User: A phenylalanine in one of the target's loops meets glutamine, alanine and tyrosine side chains from the binder. What surrounds it in this pair of proteins?

The target, an archaeal glutamate synthase alpha subunit C-terminal domain-containing protein: MSAKKIDVSKIGTKKTNRKLKELEGEAQLVKPNSAHFLVAGLQNKLDITIEGSAGYYLGTCMHGPKIHVHGNAGWYAGDNITEGKIQIEGSAGDGTGQGLYGGTVVVKKSCGSRTGQLMKNGTIVVGGDSGFMTGLYAFGGQIIVCGDVGPSAGESIIGGIIYVGGDIPSLGKNARKEKANQDEQTKIENILKEANIDPPSKFTKIVPAEKRFYRLDIGWG

The starting 87-residue minibinder: MEFSLTEEEMREIVRAMKRGSSKELREVVKKIAPQVPFDFARFAQTLAQAMKYMDAEDLFKMFLRILKEMGVDEELLERLKKLFSEE

Structure prediction before any mutation:
């Protein structure tokens, strides 16, 4: 009801994040001008509308906010989210949802390379295409790509699932593909409908070929 | 997750955060990166960049919350809290 309006171009990201920390309910960020680190580390529940495009690290390490971006986001959108949601109407850059511990990141169009790198849980939705090494080192959670993925999909995947509606040009190490079953298809379609994305008719899933016990601390020893 | 930081490493990290010095934090992270999990090293890079956009107290709370998600030992978390409050 009484959404607070914050002009990002006038006060910058740091002061914007400081103001958001003190708010409840709804907030509107205007003239974001691709500012980096918007909503970084925020832990209060807040419905945030960004009237334009965000830059790098949108919502990094946040716990609780729901963010709706009317434009695009840069690299690392939704980095290390533990709880909350980001919905981007446009495209995002590399590393979308990297390190995700929970929550949901939706990109209605396309995103770049390494989508979901190191994710442990949560959901990433890409309405269009995802780039090189989708799901790199994923430990858990799910990535839903309605379009194509790039080469080396599922590179070094340890856990989790990557659903692909389009083409898979090649698989990464430890990745194998199989057909998603009808229950999975129905669940994905519900997720996509909530995000206002028309679902493809079927999905291929990419899963670990061999479950290896990596120490979480070792992506490499 | 099993890793530890020496007392000096913890002090350097806390000091960098309280001073808001991304340079100091990057230097500590670079020094310890071969001995810590890749996931922590990756997060520490994010932390260093975030310093320009967050107050030190909020940055530290974020740091501790993510370390807890990584399964860091409670004793280490408590030591970091004490070091942060001492300055």
């Amino acid at each position: 009801m009484s959404a607070k309006k914050i002009d990002v171009s006038k006060i910058g990201t740091k002061k914007t994040n400081r103001k958001l920390k003190e708010l409840e309910g709804e907030a509107q960020l205007v003239k974001p001008n691709s500012a980096h680190f918007l909503v970084a580390g925020l832990q209060n529940k807040l419905d945030i509308t960004i009237e334009g495009s965000a830059g790098y690290y949108l919502g990094t390490c946040m716990h609780g906010p729901k963010i709706h971006v009317h434009g695009n986001a840069g690299w690392y959108a939704g980095d290390n989210i533990t709880e909350g949601k980001i919905q981007i109407e446009g495209s995002a850059g590399d590393g979308t949802g990297q390190g995700l511990y929970g929550g949901t990141v939706v990109v209605k169009k396309s995103c770049g390379s390494r989508t979901g790198q190191l994710m442990k849980n949560g959901t990433i939705v890409v309405g269009g295409d995802s780039g090189f090494m989708t799901g790199l080192y994923a430990f858990g959670g799910q990535i839903i790509v309605c379009g194509d993925v790039g080469p080396s999909a599922g590179e070094s995947i340890i856990g989790g699932i990557i659903y692909v509606g389009g083409d898979i040009p090649s698989l990464g190490k430890n990745a194998r593909k199989e057909k998603a079953n009808q229950d999975e298809q129905t669940k994905i379609e519900n997720i996509l409908k909530e995000a206002n994305i028309d679902p493809p008719s079927k999905f291929t899933k990419i899963v670990p070929a061999e479950k290896r016990f990596y120490r979480l601390d070792i992506g490499w020893g | 997750m099993e890793f530890s930081l020496t007392e000096e490493e913890m002090r350097e990290i806390v000091r960098a955060m309280k001073r808001g010095s991304s340079k100091e934090l990057r230097e500590v992270v670079k020094k310890i990166a071969p001995q810590v999990p890749f996931d922590f090293a990756r997060f520490a890079q994010t932390l260093a960049q975030a310093m320009k956009y967050m107050d030190a107290e909020d940055l530290f709370k974020m740091f501790l919350r993510i370390l807890k998600e990584m399964g860091v030992d409670e004793e280490l978390l408590e030591r970091l809290k004490k070091l942060f409050s001492e300055e």

Model: That is target F37, in a site made mostly of loops, including Y57, C61 and Y101, beside a helix carrying K14, R18 and K21. The binder presents its third and fourth helices and the loop between them. Every structure here, and every gain, loss or tie, is a computed estimate rather than a measurement.

User: With the starting binder as the baseline, what does F38L/R42S/E69A do?

Model: Predicted binding is about the same, so the baseline stays. In helix 3, L38 keeps the contact with target L118, adds Y137 and makes a backbone hydrogen bond to Y214. S42 gives up the arginine's hydrogen bond to target Q98. In helix 4, A69 still touches target Y101 but no longer T82.

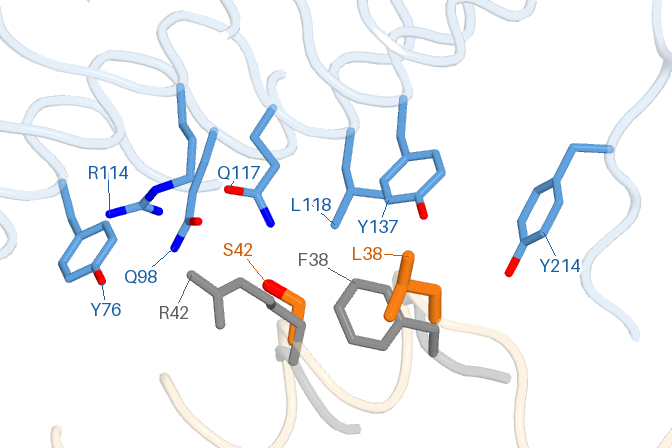
F38L and R42S near target Q98, L118 and Y137, with old side chains gray, new ones orange and target residues blue. Each close-up shows one of several predicted models, with close polar atoms joined by dashes; some don't hold up in repeat predictions, and the text doesn't count them.

User: What about V36K/T46Y?

Model: The modelled interaction gets much weaker. Position 36 has no lasting target contact either way. T46 rests against target Y57, whereas the tyrosine also reaches F37, T60, C61 and W220. The binder shifts, losing its links to target L118, K120 and Q98. The large ring may gain its contacts by displacing the helix.

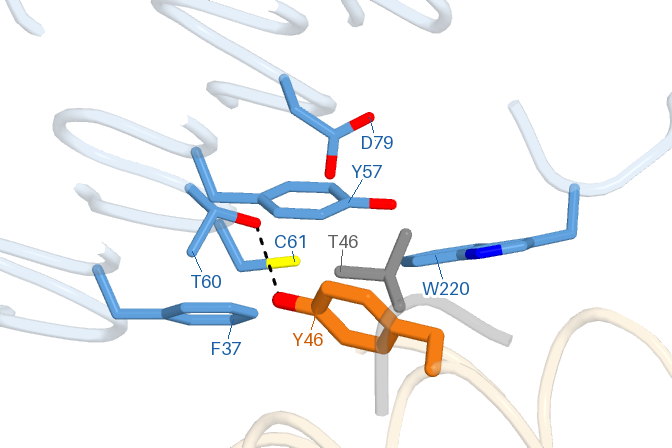
T46Y with target F37, Y57, T60, C61 and W220.

User: And M1F/V36L/M54L?

Model: This variant comes out behind in the prediction. Neither F1 nor L36 holds on to the target, and L54, in the connecting loop, meets target A40 just as methionine does. The contacts leave the decline unexplained.

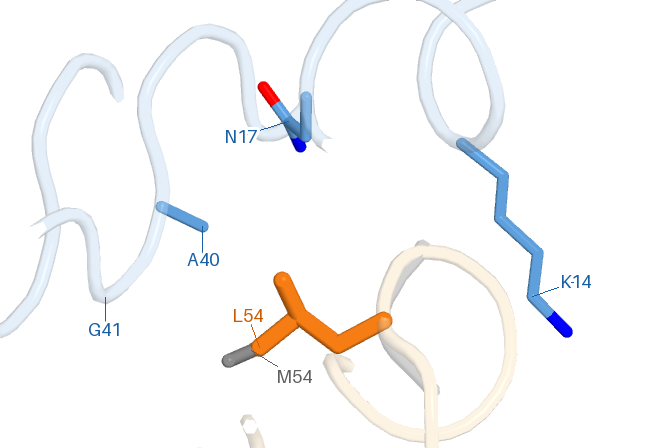
M54L beside target A40 and G41.

User: What if the changes are just R42S/E69A?

Model: The prediction is essentially level with the baseline. Again the hydrogen bond to target Q98 and the contact between position 69 and target T82 disappear, while binder R65 gains a hydrogen bond to the backbone of target G41. Both long, charged side chains appear dispensable.

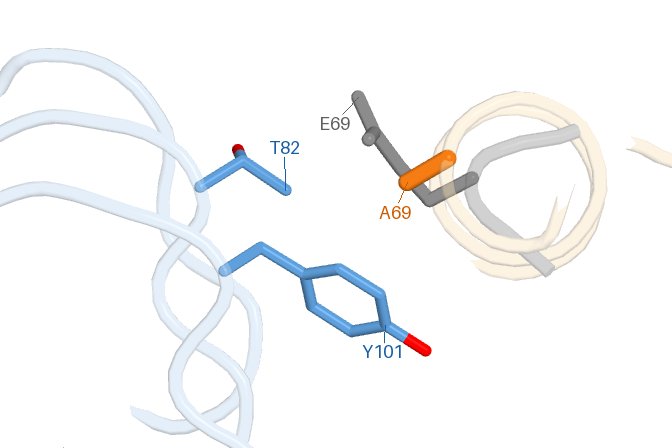
E69A with target T82 and Y101.

User: How does F38L/D39S fare?

Model: Predicted binding is stronger, and this becomes the baseline. L38 lies against target L118 and Y137, a good hydrophobic match, and S39 replaces a salt bridge to target K120 with a hydrogen bond. Binder D55 gains a salt bridge to target K14, though Y53 loses its backbone hydrogen bond to target N17. F38L makes no evident difference alongside R42S/E69A, so the serine or the pairing may be responsible.

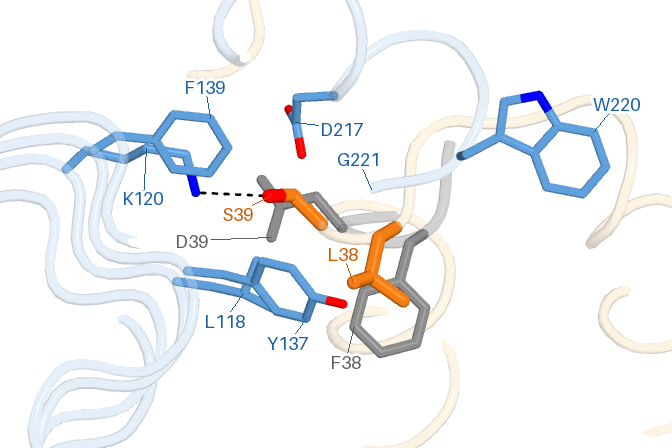
F38L and D39S with target L118, K120 and Y137.

User: From there, what does M1G/A50L/I66L do?

Model: It weakens the modelled interaction. G1 only brushes the target. L50 meets target F37 as alanine does, while L66 keeps target Y101 but loses C61. Binder T46 also loses a hydrogen bond to target D79, and Q49 no longer fits snugly against Y57. Extra bulk at 50 could be disturbing those helix 3 neighbours, though no change is isolated.

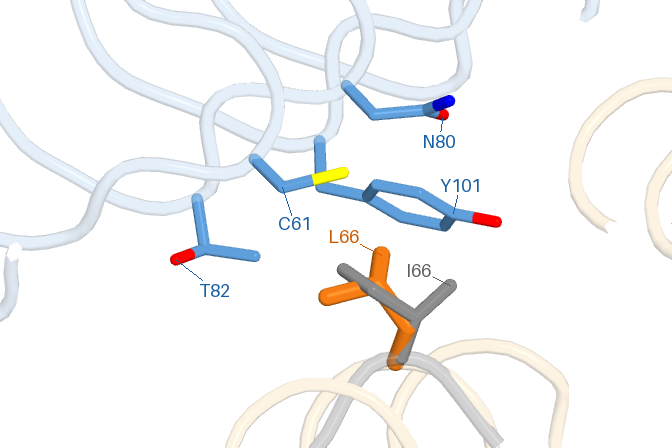
I66L with target C61, N80, T82 and Y101.

User: What happens with M54H/R65V/E69L?

Model: The variant falls far behind in the prediction. R65, in helix 4, hydrogen-bonds to target Q43, T82 and the C61 backbone and lies along H63, whereas the short, nonpolar valine makes no lasting contact. H54 finds target F37 and the A40 backbone, and L69 retains T82 and Y101. Losing the arginine's polar network is the likeliest cause.

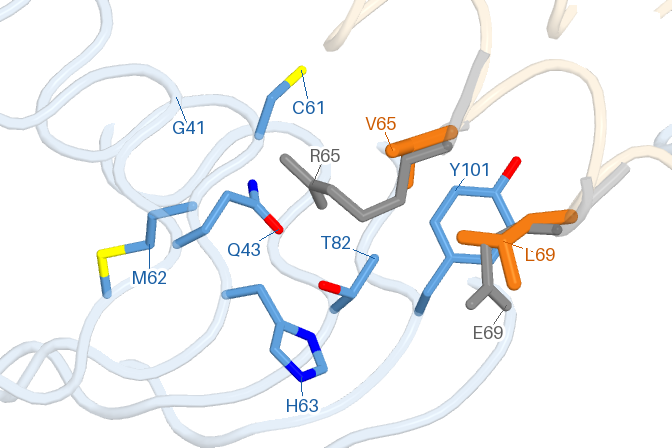
R65V and E69L with target Q43, C61, H63, T82 and Y101.

User: And P37L/L38K/I66V?

Model: Predicted binding is much weaker, and the binder sits differently. Binder P37, just before helix 3, touches target I218, a contact leucine loses. K38 keeps target Y137 but leaves L118, while V66 preserves C61 and Y101. A charge on that hydrophobic patch, or the loss of proline's rigidity, may unseat the start of the helix.

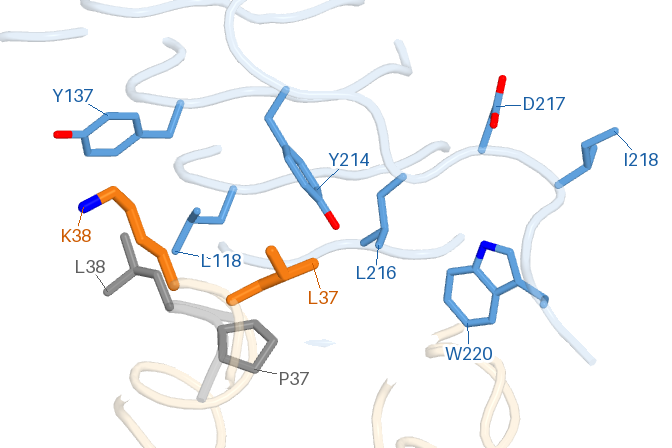
L38K and P37L with target L118, Y137 and I218.

User: What comes of Q49N/M54V/V72A?

Model: This one comes out ahead in the prediction and is the new baseline. The shorter N49 still contacts target F37 and hydrogen-bonds to Y57. V54 only grazes the target near A40, and position 72 stays off the interface. Binder P37 now meets target W220, and Y53 regains its backbone bond to N17, although R65 loses its bond to T82 and R42 sits near the like-charged target R114. Smaller side chains may let the binder settle better, but the credit cannot be divided.

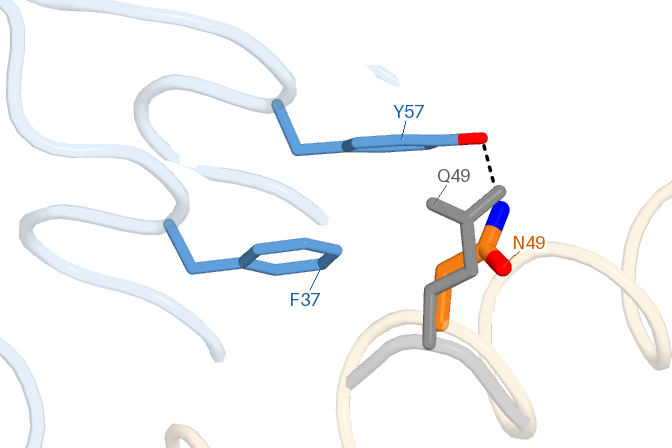
Q49N with target F37 and Y57.

User: How about P37E/A50K?

Model: The modelled interaction becomes far weaker. E37 trades target W220 for a salt bridge to K120, and K50 forms another with target D79. Yet the binder moves, and the hydrogen bonds from T46 to target D79 and from N49 to target Y57 vanish. As with leucine, a larger residue at 50 accompanies disruption of these neighbours, suggesting limited room, though the proline is also gone.

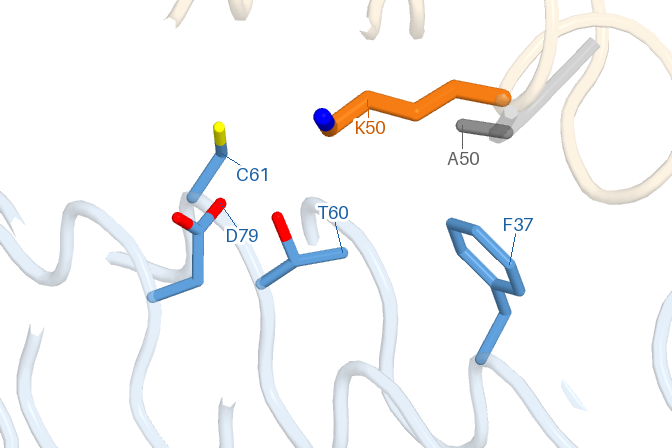
A50K with target F37, T60, C61 and D79.

User: What does V54Q/M70I do?

Model: It finishes well behind the baseline in the prediction. Q54 hydrogen-bonds to the target's A40 backbone, and I70, in helix 4, engages Y101 and W220 where methionine only skims Y101. But the binder repositions, with Y53 leaving target H36, M62 leaving G41, and R65 no longer lying against Q43. The new contacts seem to cost the wider fit.

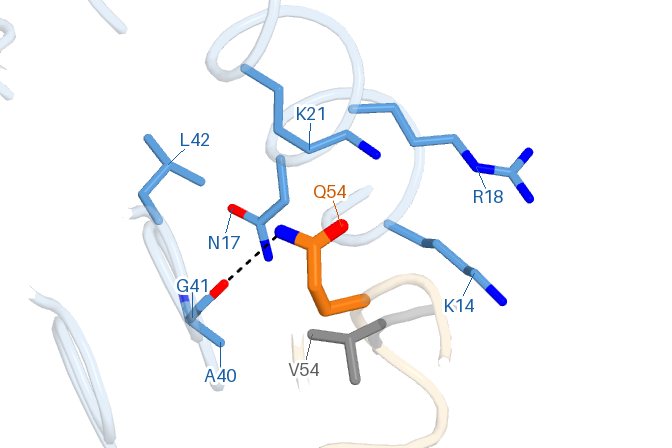
V54Q with target K14, N17, A40 and G41.

User: And F43L/E69A?

Model: Predicted binding hardly moves, so the baseline is kept. In helix 3, L43 makes only glancing contact with target C61, where phenylalanine rests firmly, and A69 again keeps just Y101. Binder T46 and I66 pick up target T60 and N80 respectively, perhaps compensating.

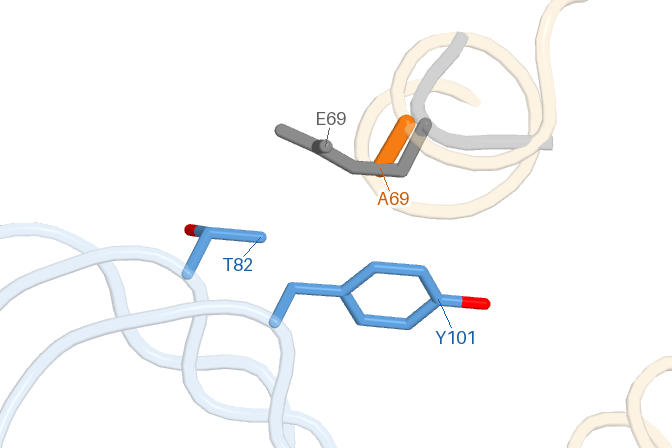
E69A beside target T82 and Y101.

User: What about R42Y/Y53F?

Model: The modelled interaction is about as strong as before, and neither change is kept. Y42 lies against target Q117 and L118 and removes the like-charge pairing with R114. F53 loses target H36 but keeps T13, F37 and the backbone bond to N17, so the hydroxyl looks optional.

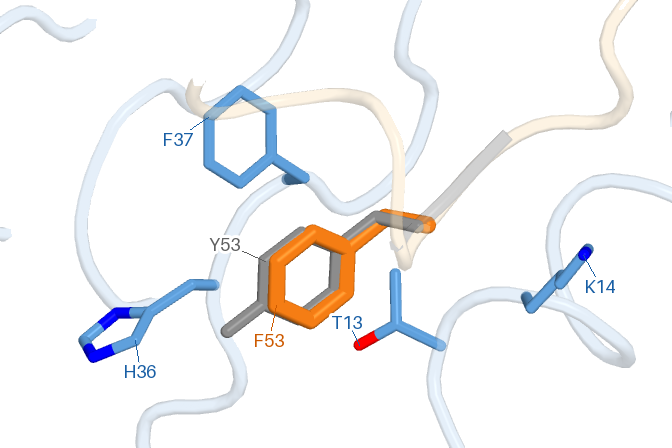
Y53F with target T13, H36 and F37.

User: How does R65D/M70E turn out?

Model: Predicted binding is weaker. D65 still hydrogen-bonds to target Q43 but loses H63, T82 and the C61 backbone. E70 gains a hydrogen bond to target Y101 and a salt bridge to K120, evidently without making up the difference. Like valine, aspartate probably lacks the reach this spot needs.

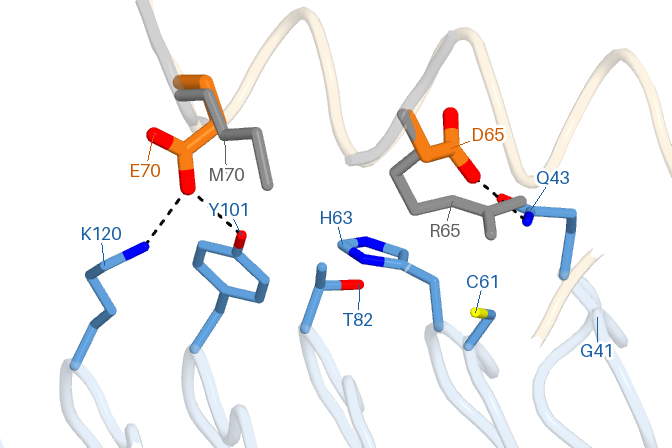
R65D and M70E with target Q43, C61, H63, Y101 and K120.

User: And L38I/N49K?

Model: The prediction is roughly a tie, leaving the baseline in place. I38 keeps target L118 and swaps Y137 for L216. K49 loses the hydrogen bond to target Y57 but lies against both that ring and F37, as lysine's long carbon chain allows.

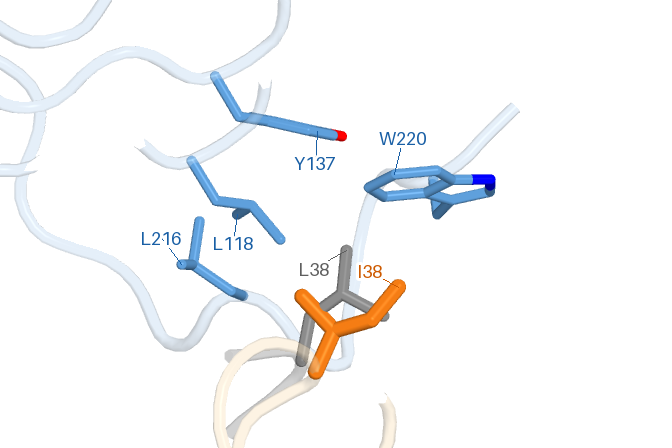
L38I with target L118, Y137 and L216.

User: Which design is best overall?

Model: The one carrying F38L/D39S/Q49N/M54V/V72A, which has stronger predicted binding than the start and a confidently modelled interface.

Its sequence: MEFSLTEEEMREIVRAMKRGSSKELREVVKKIAPQVPLSFARFAQTLANAMKYVDAEDLFKMFLRILKEMGADEELLERLKKLFSEE

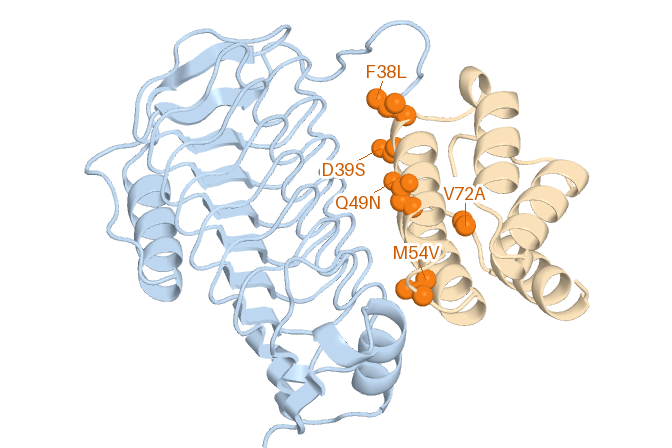
The final complex, target pale blue and binder pale orange, with side chains that differ from the start as orange spheres.

User: So what does this target want from a binder?

Model: The predictions favor a hydrophobic residue at binder position 38 against target L118, with proline before it and serine after it reaching K120. Along helix 3, they favor compact side chains: T46 by target Y57 and D79, A50 against F37, and N49 between F37 and Y57, though lysine is tolerated at 49. The loop suits an aromatic ring at 53 and valine at 54. Binder D55 and D58 complement target K14, R18 and K21, although neither is varied.

In helix 4, the predictions favor R65, long enough to span target Q43, H63, T82 and the C61 backbone, with hydrophobic M62 over G41 and C61, and I66 against Y101. Positions 42 and 69 are permissive.

The changes to avoid, judging from variants that each combine several, are bulk at 46 or 50, lysine at 38, replacing P37 and shortening R65. New salt bridges or hydrogen bonds bring no predicted benefit in the variants where the binder shifts out of its existing fit.